The target is a putative cAMP-dependent regulatory protein from Microthrix.

Target sequence: MSNHTVPRDFLRKIKLFEGCSPKELDRIDQLSDTLDVTTGTVLAQEGKVGKEFAVIMSGSATISRDGRELATIGAGDYFGEIALLDDVVRTATVTAAEDSTLEVLDRRSFRSLLDEFPTMSRTLLTGITHRLVELSDENQQLRAQLQHPTG

Starting minibinder sequence: SLIEEIKKKLKGPKEQGDGNSELKRLFIALSRLLKYFKKQAKNNPEFKEEYKEFKGRYEGLKEDYEEIFEQ

Backbone model:
Amino acid sequence: MSNHTVPRDFLRKIKLFEGCSPKELDRIDQLSDTLDVTTGTVLAQEGKVGKEFAVIMSGSATISRDGRELATIGAGDYFGEIALLDDVVRTATVTAAEDSTLEVLDRRSFRSLLDEFPTMSRTLLTGITHRLVELSDENQQLRAQLQHPTG
Amino acid sequence: SLIEEIKKKLKGPKEQGDGNSELKRLFIALSRLLKYFKKQAKNNPEFKEEYKEFKGRYEGLKEDYEEIFEQ
């Protein structure tokens, strides 16, 4: 059990927990651990087995794959869900871009929250659907380059 | 050459074995999330229509991607 807890009002402002009652927010706090990390800490490494889901409560992190930076995420954003859902290795490397505070859930706690809170499932479904559309657009653009390359 | 590099990106790691493309992993993750949400819809009728909407979006996306990968 963590001695370092995030205020309930702050948890309510995180989009992943939008619509949760005070009792539901207390349950999330019971199931999670708060972790403080410093700039440069590797929070998840692509190709390694993922055992934890995390929400950034303050600070920021970079997401990279194959040595290429893909995005920067900040307070309210999360990572690690794909590896916990498909039971395979991490899809990207996540590195703290500044000193950060995270709420961390192990696999069991993550699945318990999915069973208990439909809003969490809704938010994750929306996010993964958007990522699929983005990849579809990128794939279509690459195929067009093969037909109409520009020098 | 540039054209060969683009073709390499389109093939991805799936040509080398297990087919761990990001697309496949996202569909597996979506499928499992839908399973959790379906359980919620069975116990909470207010989520039933929302579940149908997500399921329809999943099936539409899956059909689009299956056409691309089966060529």

All structures and effects on binding described here are computed, not measured.

## Variant 1

What happens when the binder changes from R to K at position 32, in its second helix?

Prediction: Binding is expected to stay about the same, so the starting design remains the incumbent, the best design so far. Like arginine, lysine hydrogen bonds to the backbone of target L85 and forms a salt bridge with target D87. It gives up packing against target D86 but also avoids the nearby positive charge of target R111, and these effects may cancel.

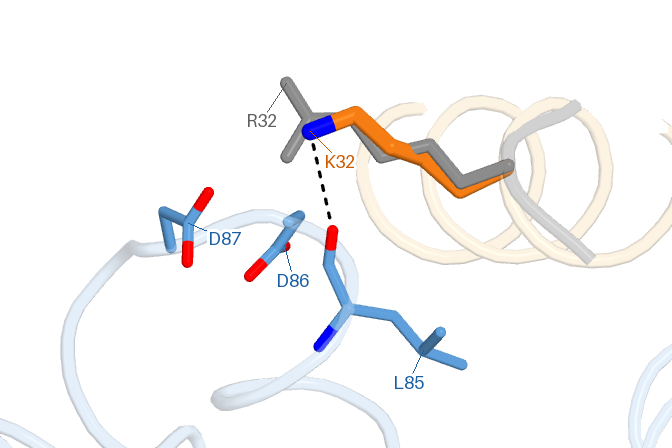
R to K at position 32 beside target L85, D86 and D87, with the old side chain gray, the new one orange and target residues blue. Dashes in these pictures mark polar contacts in a single prediction; the text counts only contacts that most of the models share.

## Variant 2

How does the binder respond to L to I at position 10, Q to E at position 40, F to Q at position 47 and E to H at position 50?

Prediction: The set is expected to hurt greatly and is dropped. In the incumbent these residues span all three helices: L10 lies against target L142, R143 and L146, Q40 and F47 meet target P118, and E50 pairs with target R122. The variant cannot be placed reliably on the target, so its contacts offer no explanation.

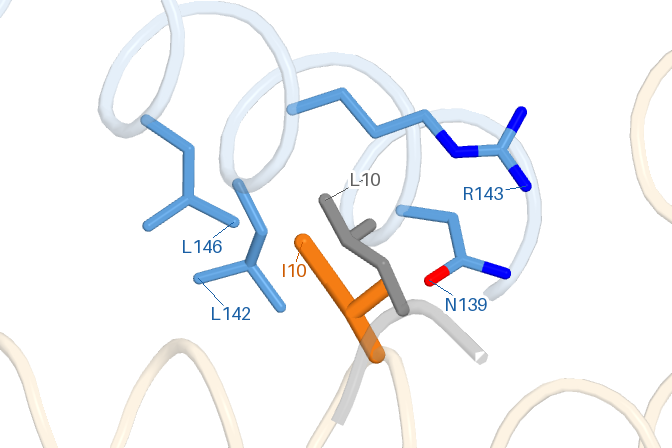
L to I at position 10, with target N139, L142, R143 and L146.

## Variant 3

What does Y to I at position 36, in the second helix, do?

Prediction: It is expected to help, and this variant becomes the incumbent. Tyrosine rests against target L114 and D115, whereas isoleucine only grazes them, along with target R111 and S121. Nearby, binder Q40 gains hydrogen bonds to target S121 and the L114 backbone, and binder L33 reaches S121. The smaller side chain may let the helix settle more snugly, outweighing the loss of binder K39's salt bridge to target D115 and binder R32's packing against target L85.

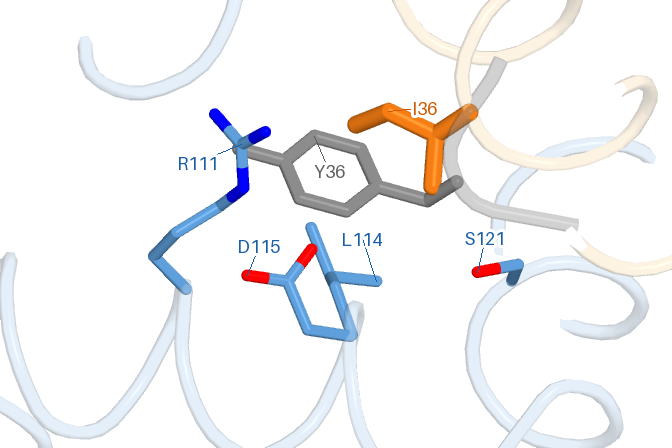
Y to I at position 36, with target R111, L114, D115 and S121.

## Variant 4

Does S to N at position 1, the binder's amino terminus, matter?

Prediction: Little change is expected, and the incumbent stays. Neither residue holds a lasting contact with the target, which probably explains the indifference.

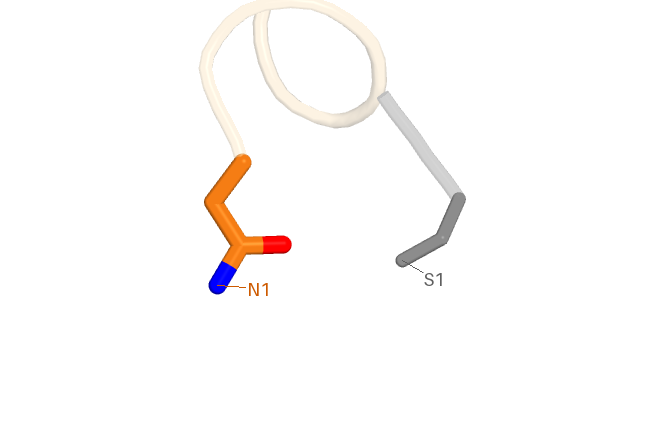
S to N at position 1, with the old binder overlaid on the new pose and no target residue near enough to draw.

## Variant 5

What comes of D to E at position 18, R to K at position 32, R to M at position 57 and I to S at position 68?

Prediction: Together they are expected to be neutral, leaving the incumbent in place. Either acid at loop position 18 only brushes target R65. Binder K32 keeps the hydrogen bond to the target's L85 backbone but loses D86 and D87. In the third helix, M57 meets target T129 as arginine does, while S68 trades packing against target N139 and R143 for a hydrogen bond to R143.

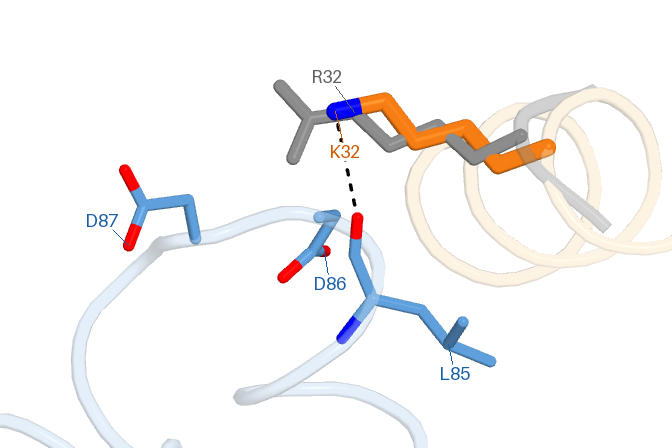
R to K at position 32, with target L85, D86 and D87.

## Variant 6

How does G to I at position 19, in the loop before the second helix, fare?

Prediction: No real difference is expected, so glycine stays. Glycine has no stable partner, while isoleucine reaches target L135 and N139, and binder Q16 gains a hydrogen bond to N139. Elsewhere, binder F54 loses touch with target R122. New contacts alone do not guarantee better predicted binding.

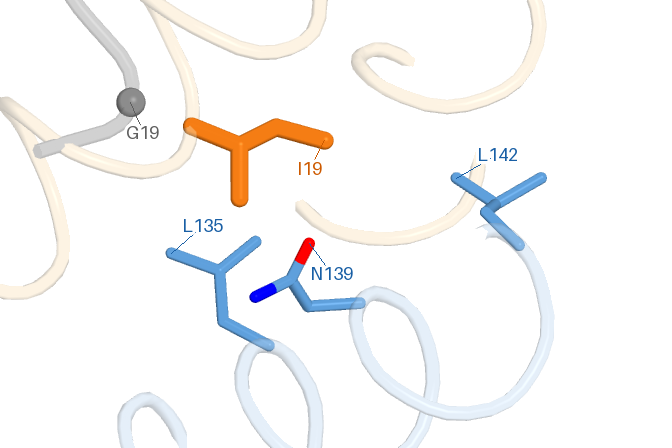
G to I at position 19, with target L135, N139 and L142.

## Variant 7

What if the binder takes L to W at position 23, L to I at position 33, Q to W at position 40 and R to W at position 57?

Prediction: This is expected to hurt severely, and the incumbent stands. No dependable bound arrangement emerges. In the incumbent, L23 and R57 touch target L135 and T129 respectively, L33 nestles among target L85, L114, L124 and L125, and Q40 hydrogen bonds to the target backbone. The bulky tryptophans may not fit, but no single substitution can be blamed.

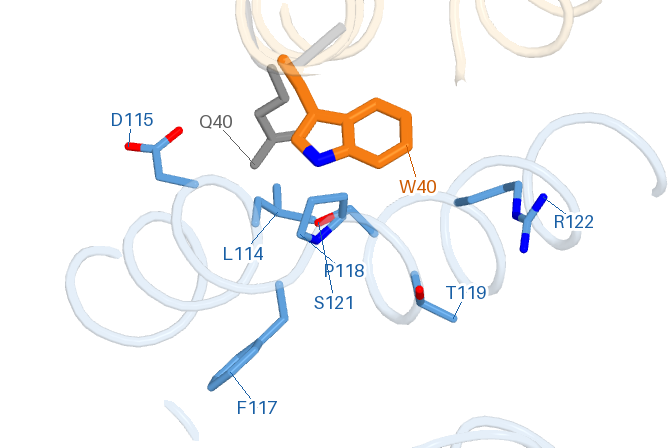
Q to W at position 40, with target L114, D115, F117, P118, T119, S121 and R122.

## Variant 8

What is the effect of E to W at position 50, in the third helix?

Prediction: Tryptophan is expected to hurt and is not kept. Glutamate both lies against target R122 and forms a salt bridge with it, whereas tryptophan keeps only the packing. Losing the charge pair is the likely cost, and a new contact between binder I3 and target P149 does not appear to repay it.

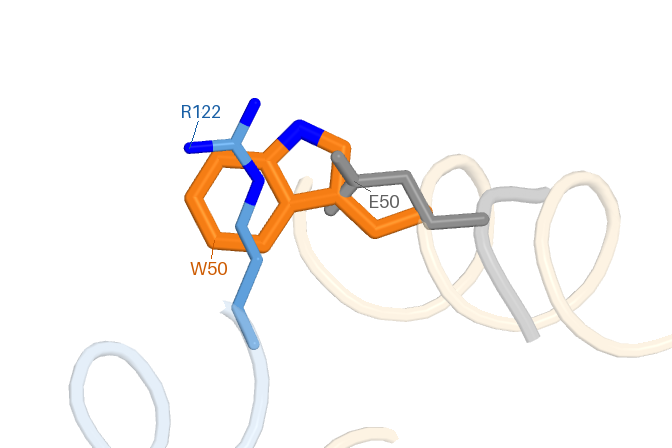
E to W at position 50, with target R122.

## Variant 9

Where do I to V at position 6, L to T at position 23, R to S at position 32 and F to T at position 37 lead?

Prediction: They are expected to hurt a great deal, so the incumbent stays. Each side chain shrinks and gives something up. Binder V6 lets go of target L146, T23 only skims target L132 and L135, S32 loses target D86 and D87, and T37 loses target P118. Binder Q40's hydrogen bond to the target D115 backbone also goes. These losses plausibly add up, despite a new salt bridge from binder E67 to target R143.

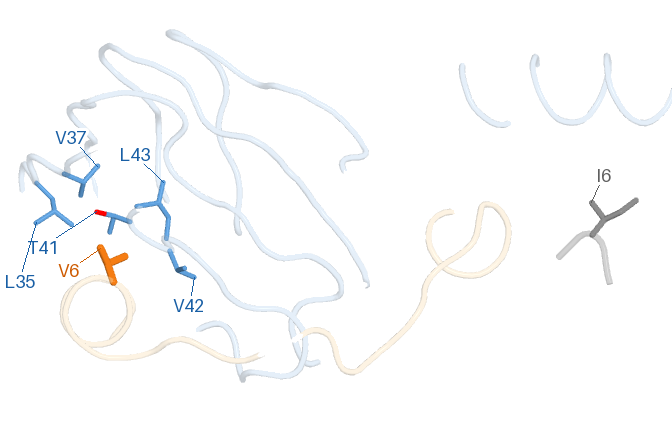
I to V at position 6, with the old binder overlaid on the new pose and target L35, V37, T41, V42 and L43 drawn.

## Variant 10

What follows from L to R at position 30, R to A at position 32, F to W at position 37 and Q to E at position 40, all in the second helix?

Prediction: The combination is expected to hurt badly and is discarded. With no trustworthy model of the complex, any reason is tentative. Position 30 puts a charge where leucine meets the nonpolar target residues L125 and I128. At position 40, glutamate lacks the amide that lets glutamine donate hydrogen bonds to the target backbone.

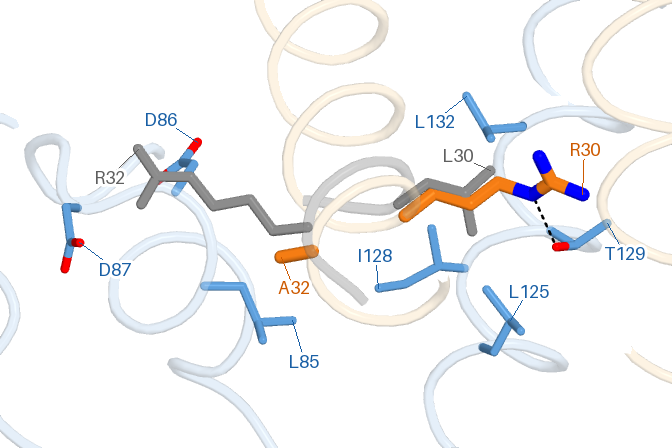
L to R at position 30 and R to A at position 32, with target L85, D86, D87, L125, I128, T129 and L132.

## Variant 11

How does R to N at position 32 compare with the incumbent?

Prediction: The two are expected to bind about equally, and arginine stays. Asparagine preserves the hydrogen bond to the target's L85 backbone while losing the packing against target D86 and the salt bridge to target D87. A positive charge therefore seems dispensable here.

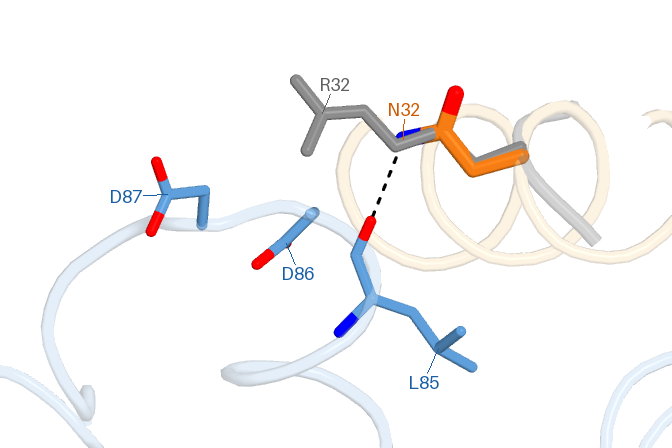
R to N at position 32, with target L85, D86 and D87.

## Variant 12

What about F to L at position 37, in the second helix, on its own?

Prediction: This substitution is expected to hurt greatly, so phenylalanine is retained. Its ring spans target P118 and L125, while leucine reaches only L125. Binder L33 and Q40 also lose target S121, and binder F54 loses target R122. Being hydrophobic is apparently not enough: the ring's size and shape may seat this whole part of the interface.

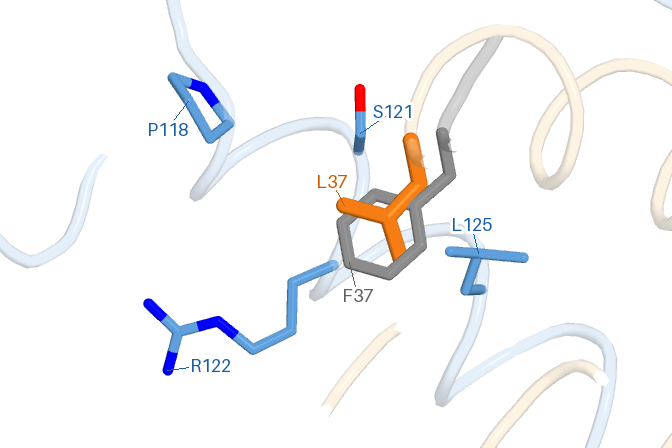
F to L at position 37, with target P118, S121, R122 and L125.

## Variant 13

What results from I to N at position 6, R to I at position 25, L to A at position 33 and N to H at position 44?

Prediction: The group is expected to hurt and is set aside. Binder N6 loses target L146, and I25 keeps only target T91, giving up contacts that include the salt bridge to target D86. Binder A33 retains only L125 from the target's leucine cluster. Loop residue H44 sits more firmly against target P118, but such gains seem insufficient. Thinner hydrophobic packing may contribute, though no substitution is isolated.

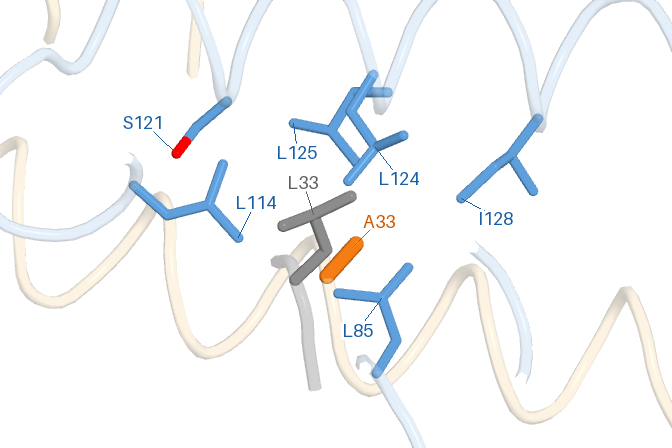
L to A at position 33, with target L85, L114, S121, L124, L125 and I128.

## Variant 14

What does E to D at position 50 do?

Prediction: Aspartate is expected to help, making this variant the incumbent. Both acids lie against target R122 and form a salt bridge with it, so the contacts do not explain the gain. The shorter side chain might hold the same charge pair with less loss of flexibility. Together with the tryptophan variant, this suggests that position 50 suits a compact acid.

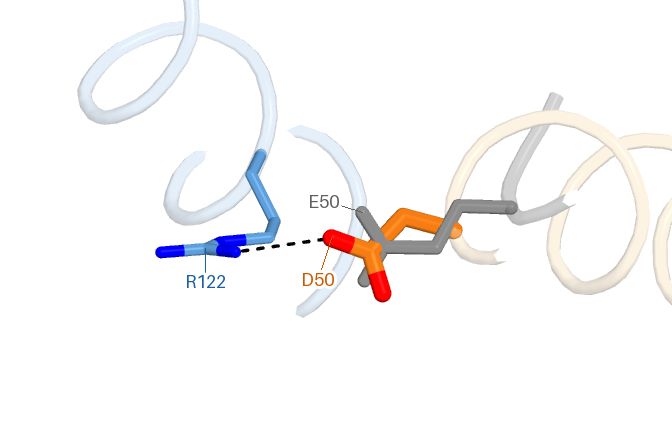
E to D at position 50, with target R122.

## Variant 15

How does the binder fare with Q to L at position 16, in the loop after the first helix?

Prediction: Binding is expected to be essentially unchanged, and the incumbent stays. Neither side chain engages the target consistently, so the added hydrophobic surface probably has nothing to act on.

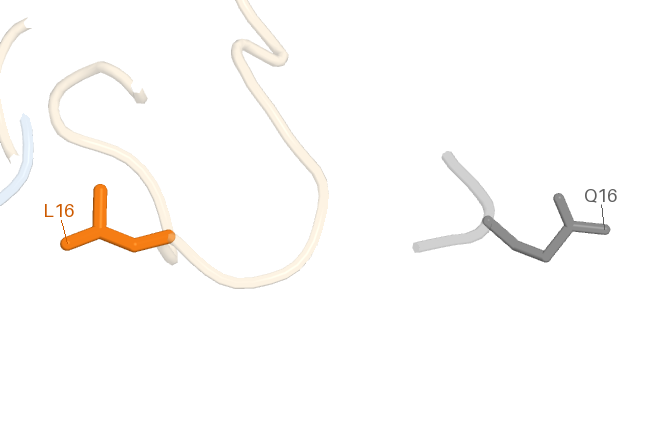
Q to L at position 16, with the old binder overlaid on the new pose and no target residue near enough to draw.

## Variant 16

What happens with L to V at position 23, I to A at position 28, L to H at position 30 and F to W at position 54?

Prediction: These substitutions are expected to hurt, and none is kept. Binder V23 and A28 loosen the contacts with target L135 and D86 respectively. Binder H30 gains a hydrogen bond to target T129 but sets a polar ring against target L125 and I128, and W54 exchanges target R122 for T129. Looser packing or polarity on a nonpolar patch could each be responsible.

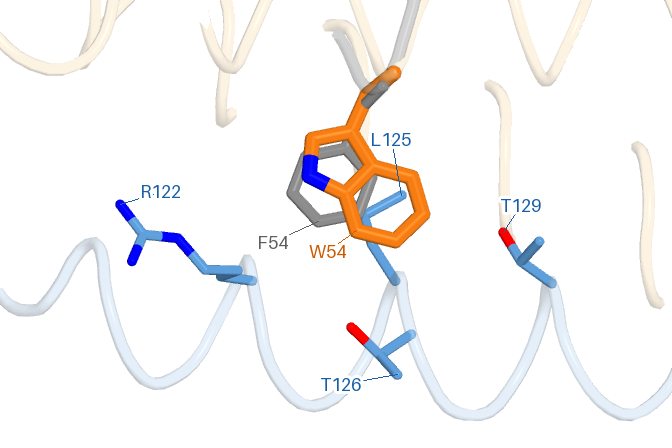
F to W at position 54, with target R122, L125, T126 and T129.

## Variant 17

What comes of Q to L at position 16, D to E at position 18, L to Q at position 23 and I to R at position 28?

Prediction: The set is expected to help, and all four pass into the incumbent. Loop positions 16 and 18 have no persistent target contact before or after. Binder Q23 keeps target L135, adds L132 and hydrogen bonds to N139, while binder R28 adds a salt bridge to the existing packing against target D86. Binder R25 and R32 meanwhile lose their salt bridges to target D86 and D87 respectively. Positions 23 and 28 are the likelier contributors, but neither is tested alone.

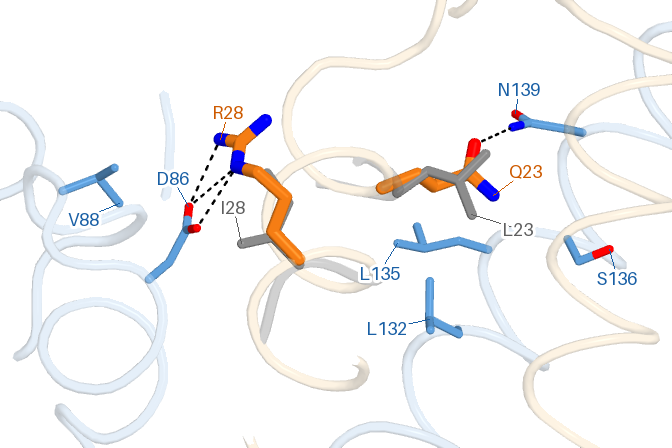
L to Q at position 23 and I to R at position 28, with target D86, V88, L132, L135, S136 and N139.

## Variant 18

What is the effect of R to F at position 28, L to Y at position 30, L to A at position 34 and F to L at position 69?

Prediction: They are expected to hurt sharply, and the incumbent holds. Binder F28 touches target D86 and V88 but cannot form the salt bridge. Binder Y30 and A34 lose the leucines' hold on the target's L125 and I128 patch, and binder L69 no longer reaches target N139. Charge pairing and packing go together, so their shares cannot be separated.

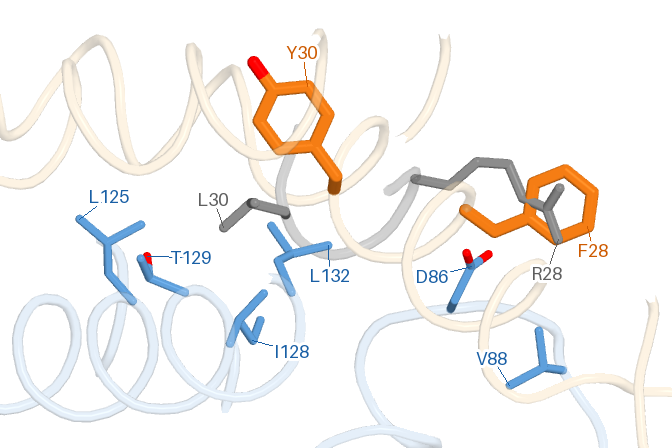
L to Y at position 30 and R to F at position 28, with target D86, V88, L125, I128, T129 and L132.

## What the target wants

The best design is variant 17, which is predicted to bind far better than the start. It carries Q to L at position 16, D to E at position 18, L to Q at position 23, I to R at position 28, Y to I at position 36 and E to D at position 50.

Final sequence: SLIEEIKKKLKGPKELGEGNSEQKRLFRALSRLLKIFKKQAKNNPEFKEDYKEFKGRYEGLKEDYEEIFEQ

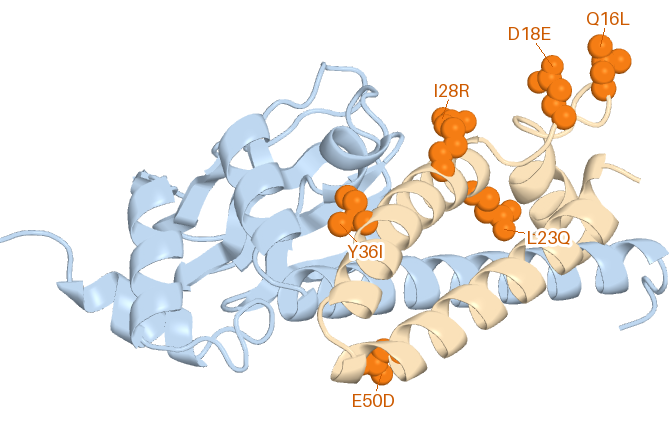
The whole final complex, with the target pale blue, the binder pale orange and side chains that differ from the start as orange spheres.

The predictions favor a hydrophobic face on the binder's second helix, where L26, A29, L30, L33 and L34 cover target I82, L85, L114, L124, L125, I128 and L132. Single substitutions support phenylalanine at position 37, spanning target P118 and L125, and isoleucine over tyrosine at position 36. Next to these, binder Q40 hydrogen bonds to target S121 and the L114 and D115 backbone. On the flanks, binder I6 and L10 meet target L142 and L146, and binder F47 and F54 lie against target R122.

Around this core, the predictions favor matched polar groups, most clearly aspartate at position 50 for target R122. Glutamine at position 23 for target N139 and arginine at position 28 for target D86 are supported only as part of a set. Position 32 accepts arginine, lysine or asparagine, each bonding to the target's L85 backbone, and lone substitutions at positions 1, 16 and 19 matter little.

The predictions argue against leucine at position 37 and tryptophan in place of the acid at position 50. Less certainly, because the evidence comes from combined substitutions, they also disfavor shrinking the core leucines, putting polar or charged groups at position 30, and replacing the glutamine at position 40.